Substitutions in a minibinder against an archaeal sigma factor domain protein

The target is an RNA polymerase sigma factor 70 region 4 type 2 domain-containing protein from Candidatus Woesearchaeota.

Target sequence: MPARPRKEKALDLLRQLREAGVSKEELLRAIQDLDAEPQHLIPKDIFPSDLGVIEAVVKFLHEQRGMRFADIARLTKRSAKSVWLSYRNAKSKHEGPITSRESPCIPLAIFSDDRGALEALAIHLHDTGLRYADIARILGRDARVIWSSVQRGRRK

Starting minibinder: SEFERRARRFLRRLRPYGFEEDDAEDLFFEFVEESGLADDPGFVNNDDAFDRGKALFLRLFREIFFQ

The two are predicted to dock like this:
């Protein structure tokens, strides 16, 4: 099989393999490879209050977007084991799929910094114009925690 | 070893689907779940055992898929 140097060839190949039961994860990965945008986007309504931010991101990307743990790890600068463990924790804490009704808008790349995941997310959302109270409601967190996360993350 | 026998059986079952080298690590995690090792703290919380198991699995993957 050829490597995946070209999006159209990779996608066509994956389509052919799907008739033989090829995984949904490979299809979604090929669609992402066709995206000219170098960053991947996620919606802001995927963060149930029973999950940490990375746990929610990993569960959503793996289950709904079919991303490999190794690819999520690469895009977030985390180890594949850490990503896999986050997924196991997310499954044990949150039954059922994480669904979204919103368009993707948050670059996955915000999670590749030295900041904590909540800090990165809160800063990003605040920079898009949301008030701390709005972010708190969206993430199911106390607004004082959101405010302090933004202040702490911006000092890094 | 029992780990090696089960890993070979798992990988041979999947060989007809033509997984690529980029898939090997996710397949290792799937094997760890299916084998019950994911619930064994002696494996998951022991970095040395985990890393050795992963290295062996990846070697077997290359052997079975790319020989």
């Amino acid at each position: 099989m050829p490597a995946r140097p070209r999006k159209e060839k990779a996608l066509d190949l994956l389509r052919q393999l799907r008739e033989a039961g090829v995984s949904k994860e490979e299809l979604l990965r090929a669609i992402q490879d066709l995206d000219a945008e170098p960053q991947h986007l996620i919606p802001k309504d995927i963060f149930p209050s029973d999950l940490g931010v990375i746990e929610a991101v990993v569960k959503f990307l793996h289950e709904q977007r079919g991303m490999r743990f190794a690819d999520i790890a690469r895009l977030t600068k985390r180890s594949a084991k850490s990503v896999w463990l986050s997924y196991r924790n997310a499954k044990s804490k949150h039954e059922g799929p994480i669904t979204s009704r919103e368009s993707p808008c948050i670059p996955l790349a915000i999670f590749s910094d030295d900041r904590g995941a909540l800090e990165a997310l809160a800063i990003h959302l605040h920079d898009t114009g949301l008030r701390y109270a709005d972010i708190a409601r969206i993430l199911g967190r106390d607004a004082r925690v959101i405010w302090s996360s933004v202040q702490r993350g911006r000092r890094k | 070893s029992e780990f090696e026998r089960r890993a070979r059986r798992f990988l041979r079952r999947l060989r007809p689907y033509g997984f690529e080298e980029d898939d090997a690590e996710d397949l290792f995690f799937e094997f760890v779940e299916e084998s019950g090792l994911a619930d064994d703290p002696g494996f998951v919380n022991n970095d040395d055992a985990f890393d050795r198991g992963k290295a062996l699995f990846l070697r077997l993957f290359r052997e079975i898929f790319f020989q």

All structures and binding outcomes described here are predicted, and none is measured.

The first round combines D26E and E33S, and the binder is predicted to hold the target far more loosely. Its Asp26 lies against target Arg68 and Phe69 and hydrogen bonds to the Phe69 backbone, while its Glu33 engages target Trp84 and Arg88. Glutamate may overreach the first site and serine fall short of the second, but the variant cannot be docked reliably. The starting sequence remains the working design.

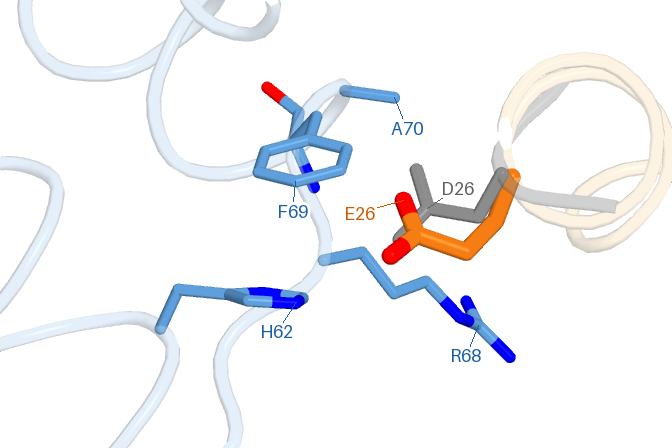
D26E is overlaid on the earlier pose near target His62, Arg68, Phe69 and Ala70, with the old side chain gray, the new one orange and target residues blue. The close-ups each come from a single predicted structure, whose polar contacts are dashed; some don't hold up in repeat predictions, and the text doesn't count them.

Round two, V32L with D47Q: predicted binding improves. Leucine keeps the contact with target Trp84 and may cover its ring better, while Gln47 replaces a salt bridge to target Lys81 with a hydrogen bond. The pose shifts, and binder Glu33 loses its packing against Trp84 and Arg88. Neither substitution can be credited alone, and both enter the working design.

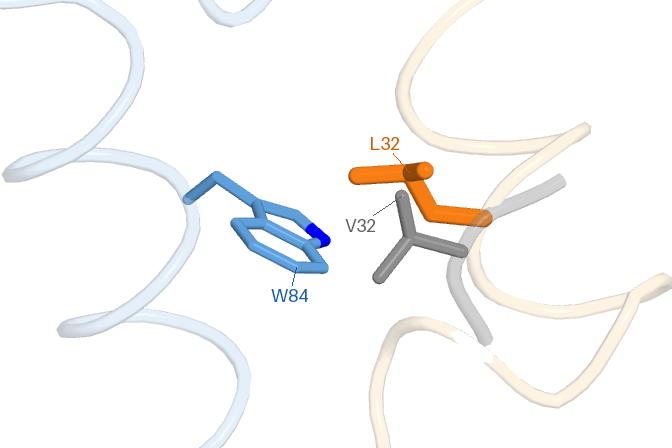
V32L is shown with target Trp84.

The A38Q variant of round three is expected to bind far less avidly than the working design. Binder Ala38 sits in a loop, resting on target Trp84 and hydrogen bonding through its backbone to Arg88. Glutamine yields no dependable pose, which suggests little room for a longer side chain. It is discarded.

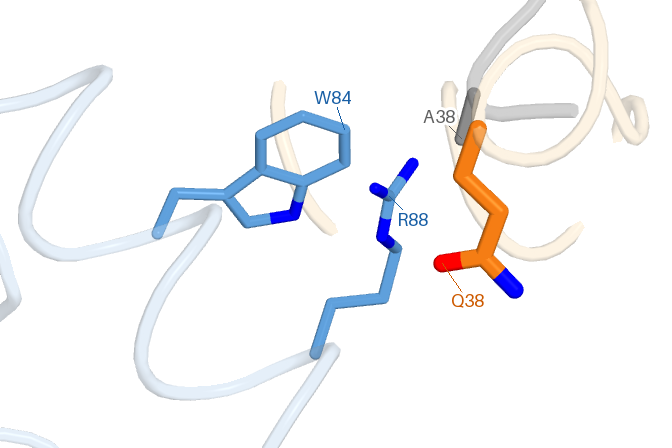
A38Q is shown with target Trp84 and Arg88.

With D22G and E25S in round four, the binder is modelled to bind more tightly. Both lie in its second helix. Position 22 only grazes target Arg68 before and after, and Ser25 gives up packing on target Ala80 for glancing contact with Ala70 and Ala80. The pose shifts, and binder Glu33 again packs on target Arg88. Smaller side chains may let the helix settle better, and both are carried forward.

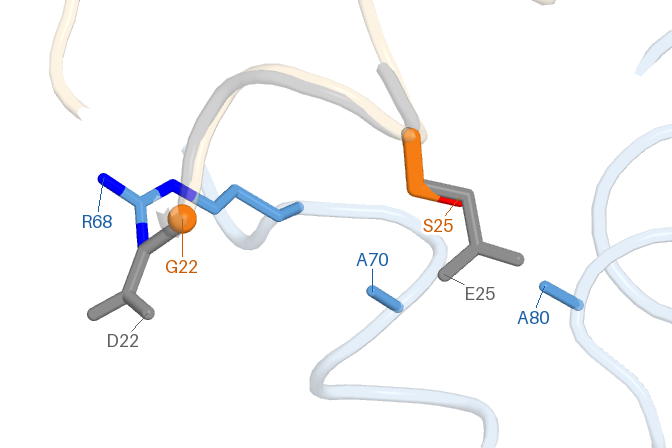
E25S and D22G are shown with target Arg68, Ala70 and Ala80.

Round five, A49L: predicted binding holds about steady. Neither residue at this position in the binder's fourth helix makes lasting contact with the target, so the added bulk apparently has nothing to engage. Ala49 stays.

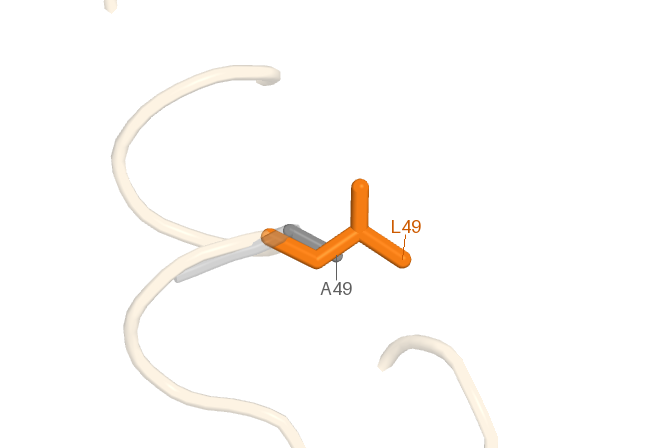
A49L is shown with no target residue near enough to draw.

The F19Y variant of round six is predicted to bind more avidly. Phe19, in a binder loop, has no stable target contact, whereas tyrosine hydrogen bonds to the backbone of target Ala3 and packs against Pro5. Binder Tyr17 and Glu30 also gain contacts, with target Pro5 and Pro2 respectively. The added hydroxyl plausibly anchors the target's N-terminal segment, and Tyr19 joins the working design.

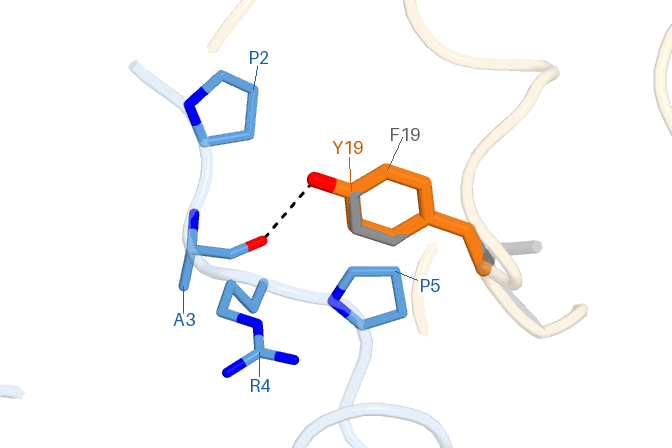
F19Y is shown with target Pro2, Ala3, Arg4 and Pro5, the old binder overlaid on the new pose.

Once L27Y and A38M are introduced in round seven, predicted binding is far weaker. Binder Leu27 ordinarily touches target Pro2, and Ala38 sits against target Trp84. The variant has no reliable placement. Crowding at position 38 would fit round three, although tyrosine may also contribute. Neither is kept.

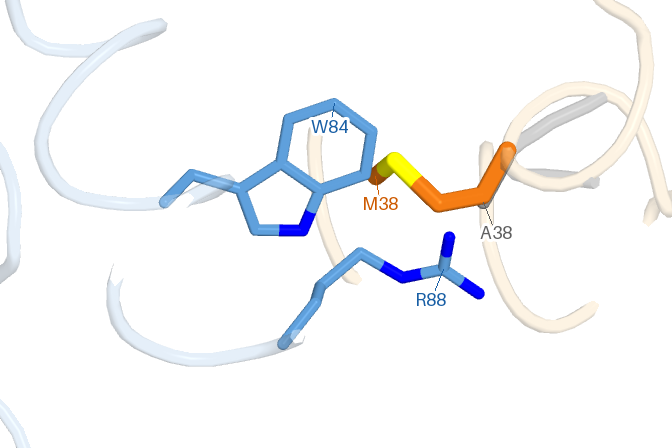
A38M is overlaid on the earlier pose near target Trp84 and Arg88.

Round eight, F29L with A38E: predicted binding deteriorates sharply, and the pair is dropped. The ring of binder Phe29 spans target Phe69, Ala80, Lys81 and Trp84, a surface leucine would probably cover less fully. Glutamate at 38 could in principle pair with target Arg88, but it also adds bulk. No trustworthy complex emerges to separate these effects.

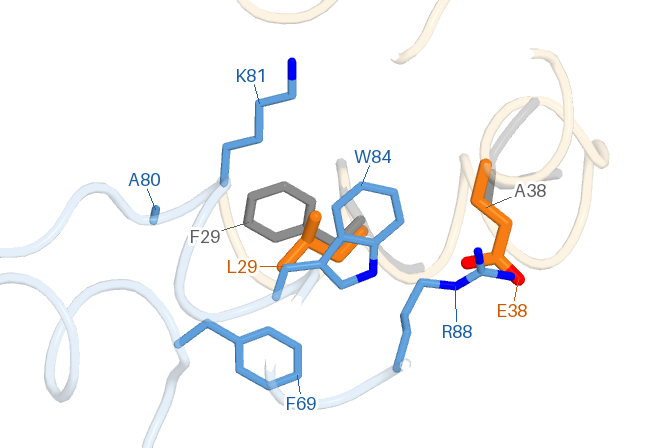
F29L and A38E are overlaid on the earlier pose near target Phe69, Ala80, Lys81, Trp84 and Arg88.

Round nine's variant, E33I with Q47D, is computed to bind far less avidly. Isoleucine only brushes target Trp84, forfeiting glutamate's hydrogen bond to that residue and its salt bridge to Arg88. Asp47 restores the salt bridge to target Lys81, but binder Asp26 loses a hydrogen bond to the target's Ala70 backbone. Losing Glu33 is a plausible cause, though it is not tested alone. Both are set aside.

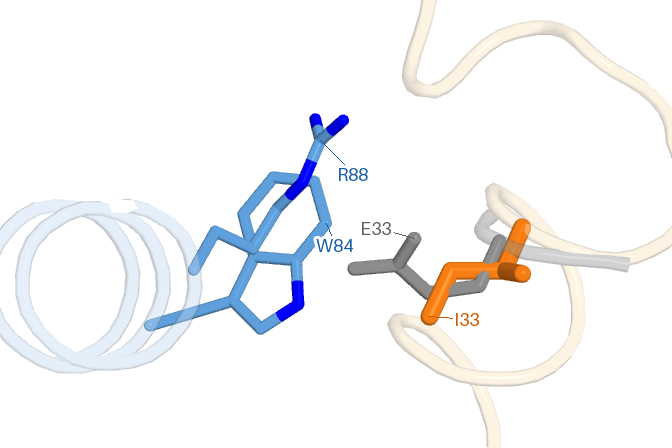
E33I is shown with target Trp84 and Arg88.

With E20L and F29N in round ten, the binder is expected to bind far more loosely. Leucine cannot reproduce the salt bridge from binder Glu20 to target Arg68, and asparagine puts a small polar group where Phe29 fills a largely nonpolar patch. Either could explain the absence of a credible pose, and neither is retained.

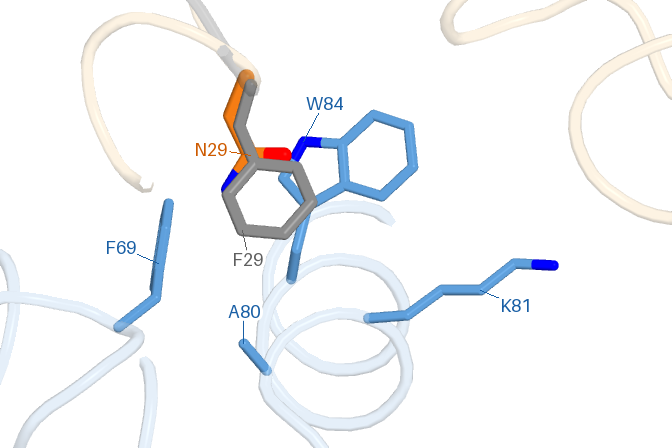
F29N is overlaid on the earlier pose near target Phe69, Ala80, Lys81 and Trp84.

Round eleven, L14K with A38Q: predicted binding falls steeply. Lysine puts a charge where Leu14, in the binder's first helix, meets target Pro2, and the complex cannot be modelled with confidence. Because A38Q alone is already very damaging, this says little about position 14. The working design stands.

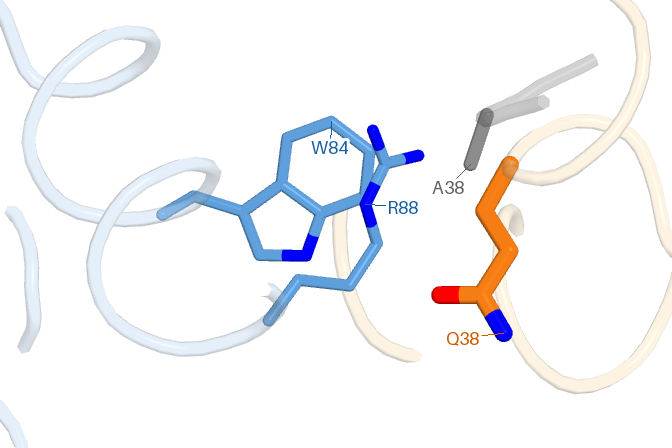
A38Q is shown with target Trp84 and Arg88.

The variant carrying E20S and D39K in round twelve is predicted to bind less avidly. Binder loop residues Glu20 and Asp39 form salt bridges with target Arg68 and Arg88 respectively, and their replacements hardly reach those arginines. Serine lacks the charge and lysine reverses it, which probably accounts for the decline. Both acids stay.

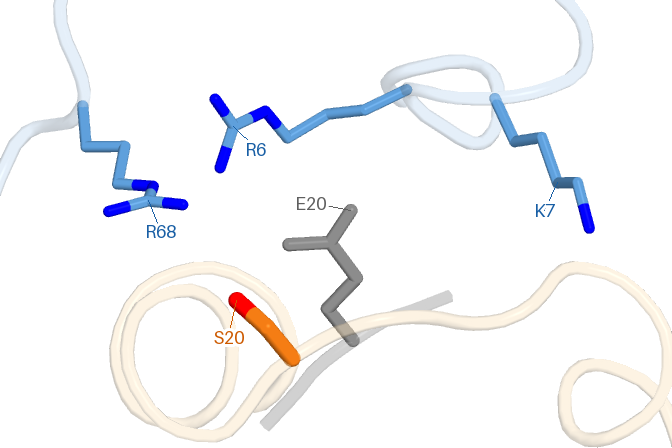
E20S is shown with target Arg6, Lys7 and Arg68.

When V44E is made in round thirteen, modelled binding becomes far looser. Val44, in the binder's third helix, hydrogen bonds through its backbone to target Lys81, while glutamate scarcely contacts that lysine despite its opposite charge. Binder Phe50 also leaves target Trp84, and Asp26 loses its bond to target Ala70. Valine may help hold the local shape, and it is retained.

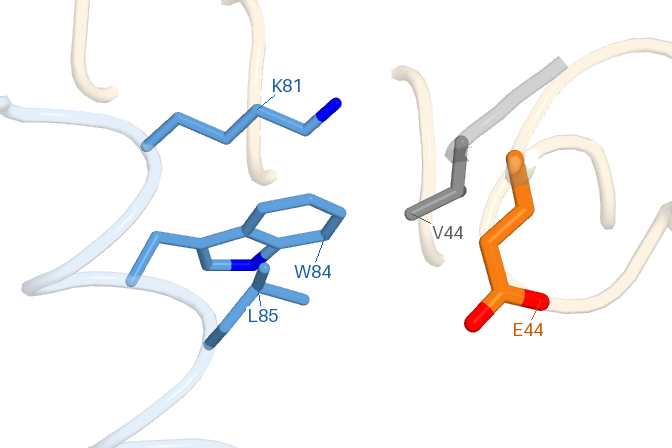
V44E is shown with target Lys81, Trp84 and Leu85.

Round fourteen, A38F: predicted binding deteriorates greatly. The new ring packs against target Trp84, Leu85 and Arg88, and binder Glu30 gains contact with Trp84. However, the backbone bond to Arg88 disappears, binder Leu32 and Glu33 lose their packing and hydrogen bond to Trp84 respectively, and Phe29 leaves target Phe69. Bulk here seems to pry neighboring contacts apart, so alanine remains.

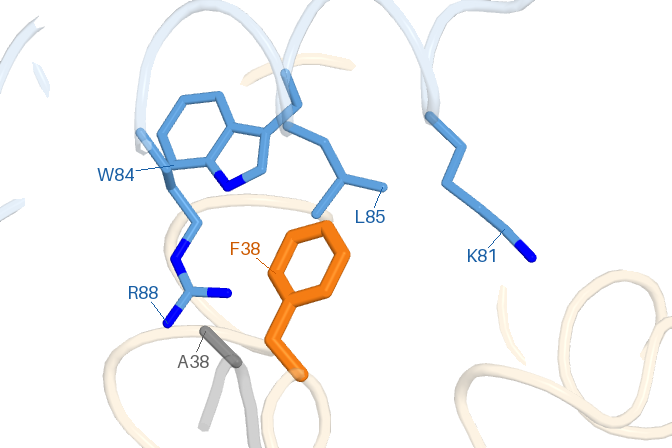
A38F is shown with target Lys81, Trp84, Leu85 and Arg88.

Round fifteen's variant, G22W with Q47Y, is expected to bind far less avidly. In the working design, the Gly22 backbone hydrogen bonds to target Arg68. Tryptophan instead packs on target Lys7 and Arg68, and the salt bridge from binder Glu20 is lost. Tyr47 also fails to keep the hydrogen bond to target Lys81. The new packing apparently cannot repay these polar losses, and both are rejected.

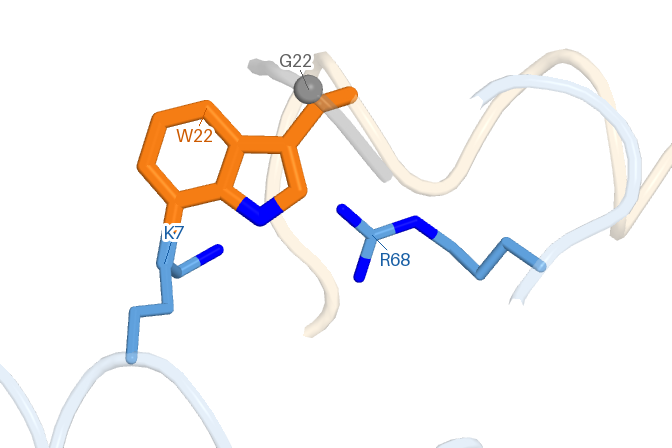
G22W is shown with target Lys7 and Arg68.

With G22A and E33T in round sixteen, predicted binding is far looser. Ala22 keeps the backbone bond to target Arg68 and adds packing, yet binder Glu20 loses its salt bridge and Asp26 its bond to target Ala70. Thr33 only skims target Trp84 and no longer pairs with Arg88. The pattern resembles round nine, though either substitution may contribute. Neither is carried forward.

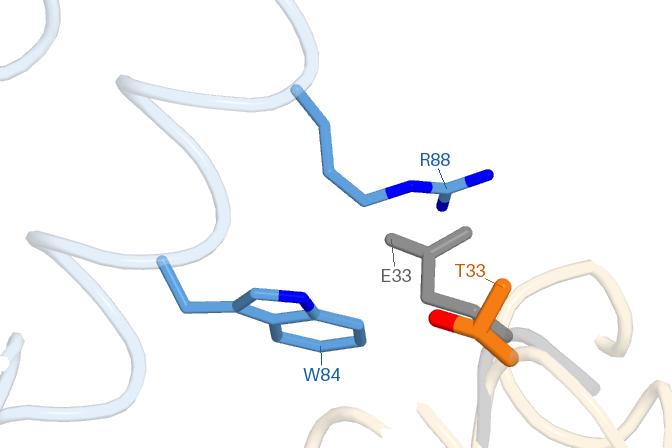
E33T is shown with target Trp84 and Arg88.

Round seventeen, Y17K: predicted binding deteriorates. Binder Tyr17 rests on target Pro5, whereas lysine finds no steady partner. Binder Tyr19 also loses Pro5, Glu30 loses target Pro2, and Gly22 loses its bond to target Arg68. The ring probably helps hold the target's N-terminal segment in place, and it stays.

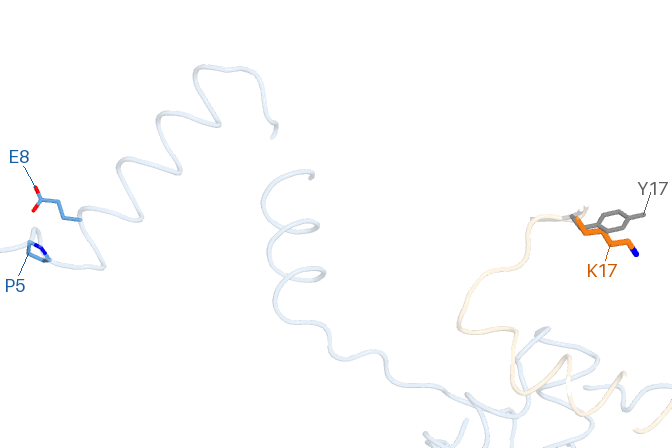
Y17K is shown with target Pro5 and Glu8.

The best design overall is that of round six, carrying F19Y, D22G, E25S, V32L and D47Q. It has a confidently modelled interface and is predicted to bind far better than the starting design.

Final sequence: SEFERRARRFLRRLRPYGYEEGDASDLFFEFLEESGLADDPGFVNNQDAFDRGKALFLRLFREIFFQ

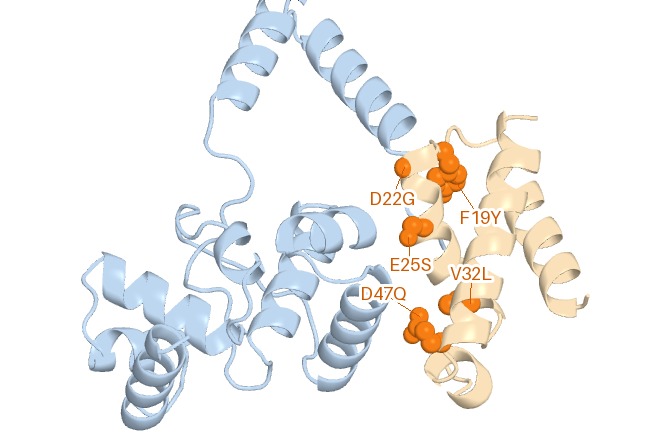
The final complex is shown with the target pale blue, the binder pale orange and side chains that differ from the start as orange spheres.

Against this target, the predictions favor a nonpolar center flanked by acidic side chains. Binder Phe29, Leu32, Ala38 and Phe50 gather around target Trp84. On one side, binder Glu20, Asp23 and Asp26 engage target Arg68 and the adjoining backbone, and on the other, Glu33 and Asp39 pair with target Arg88. Target Lys81 is served by the binder's Val44 backbone and neutral Gln47. Binder Tyr17 and Tyr19, supported by Leu14, Leu27 and Glu30, hold the target's proline-rich N-terminus.

Single substitutions give the firmest guidance, favoring tyrosine at binder positions 17 and 19, valine over glutamate at 44, and alanine over larger residues at 38. Paired substitutions suggest keeping glycine at 22, a small residue at 25, an aromatic ring at 29 and glutamate at 33. The models argue against removing the acids that face the arginines, and against adding bulk that displaces existing hydrogen bonds and salt bridges.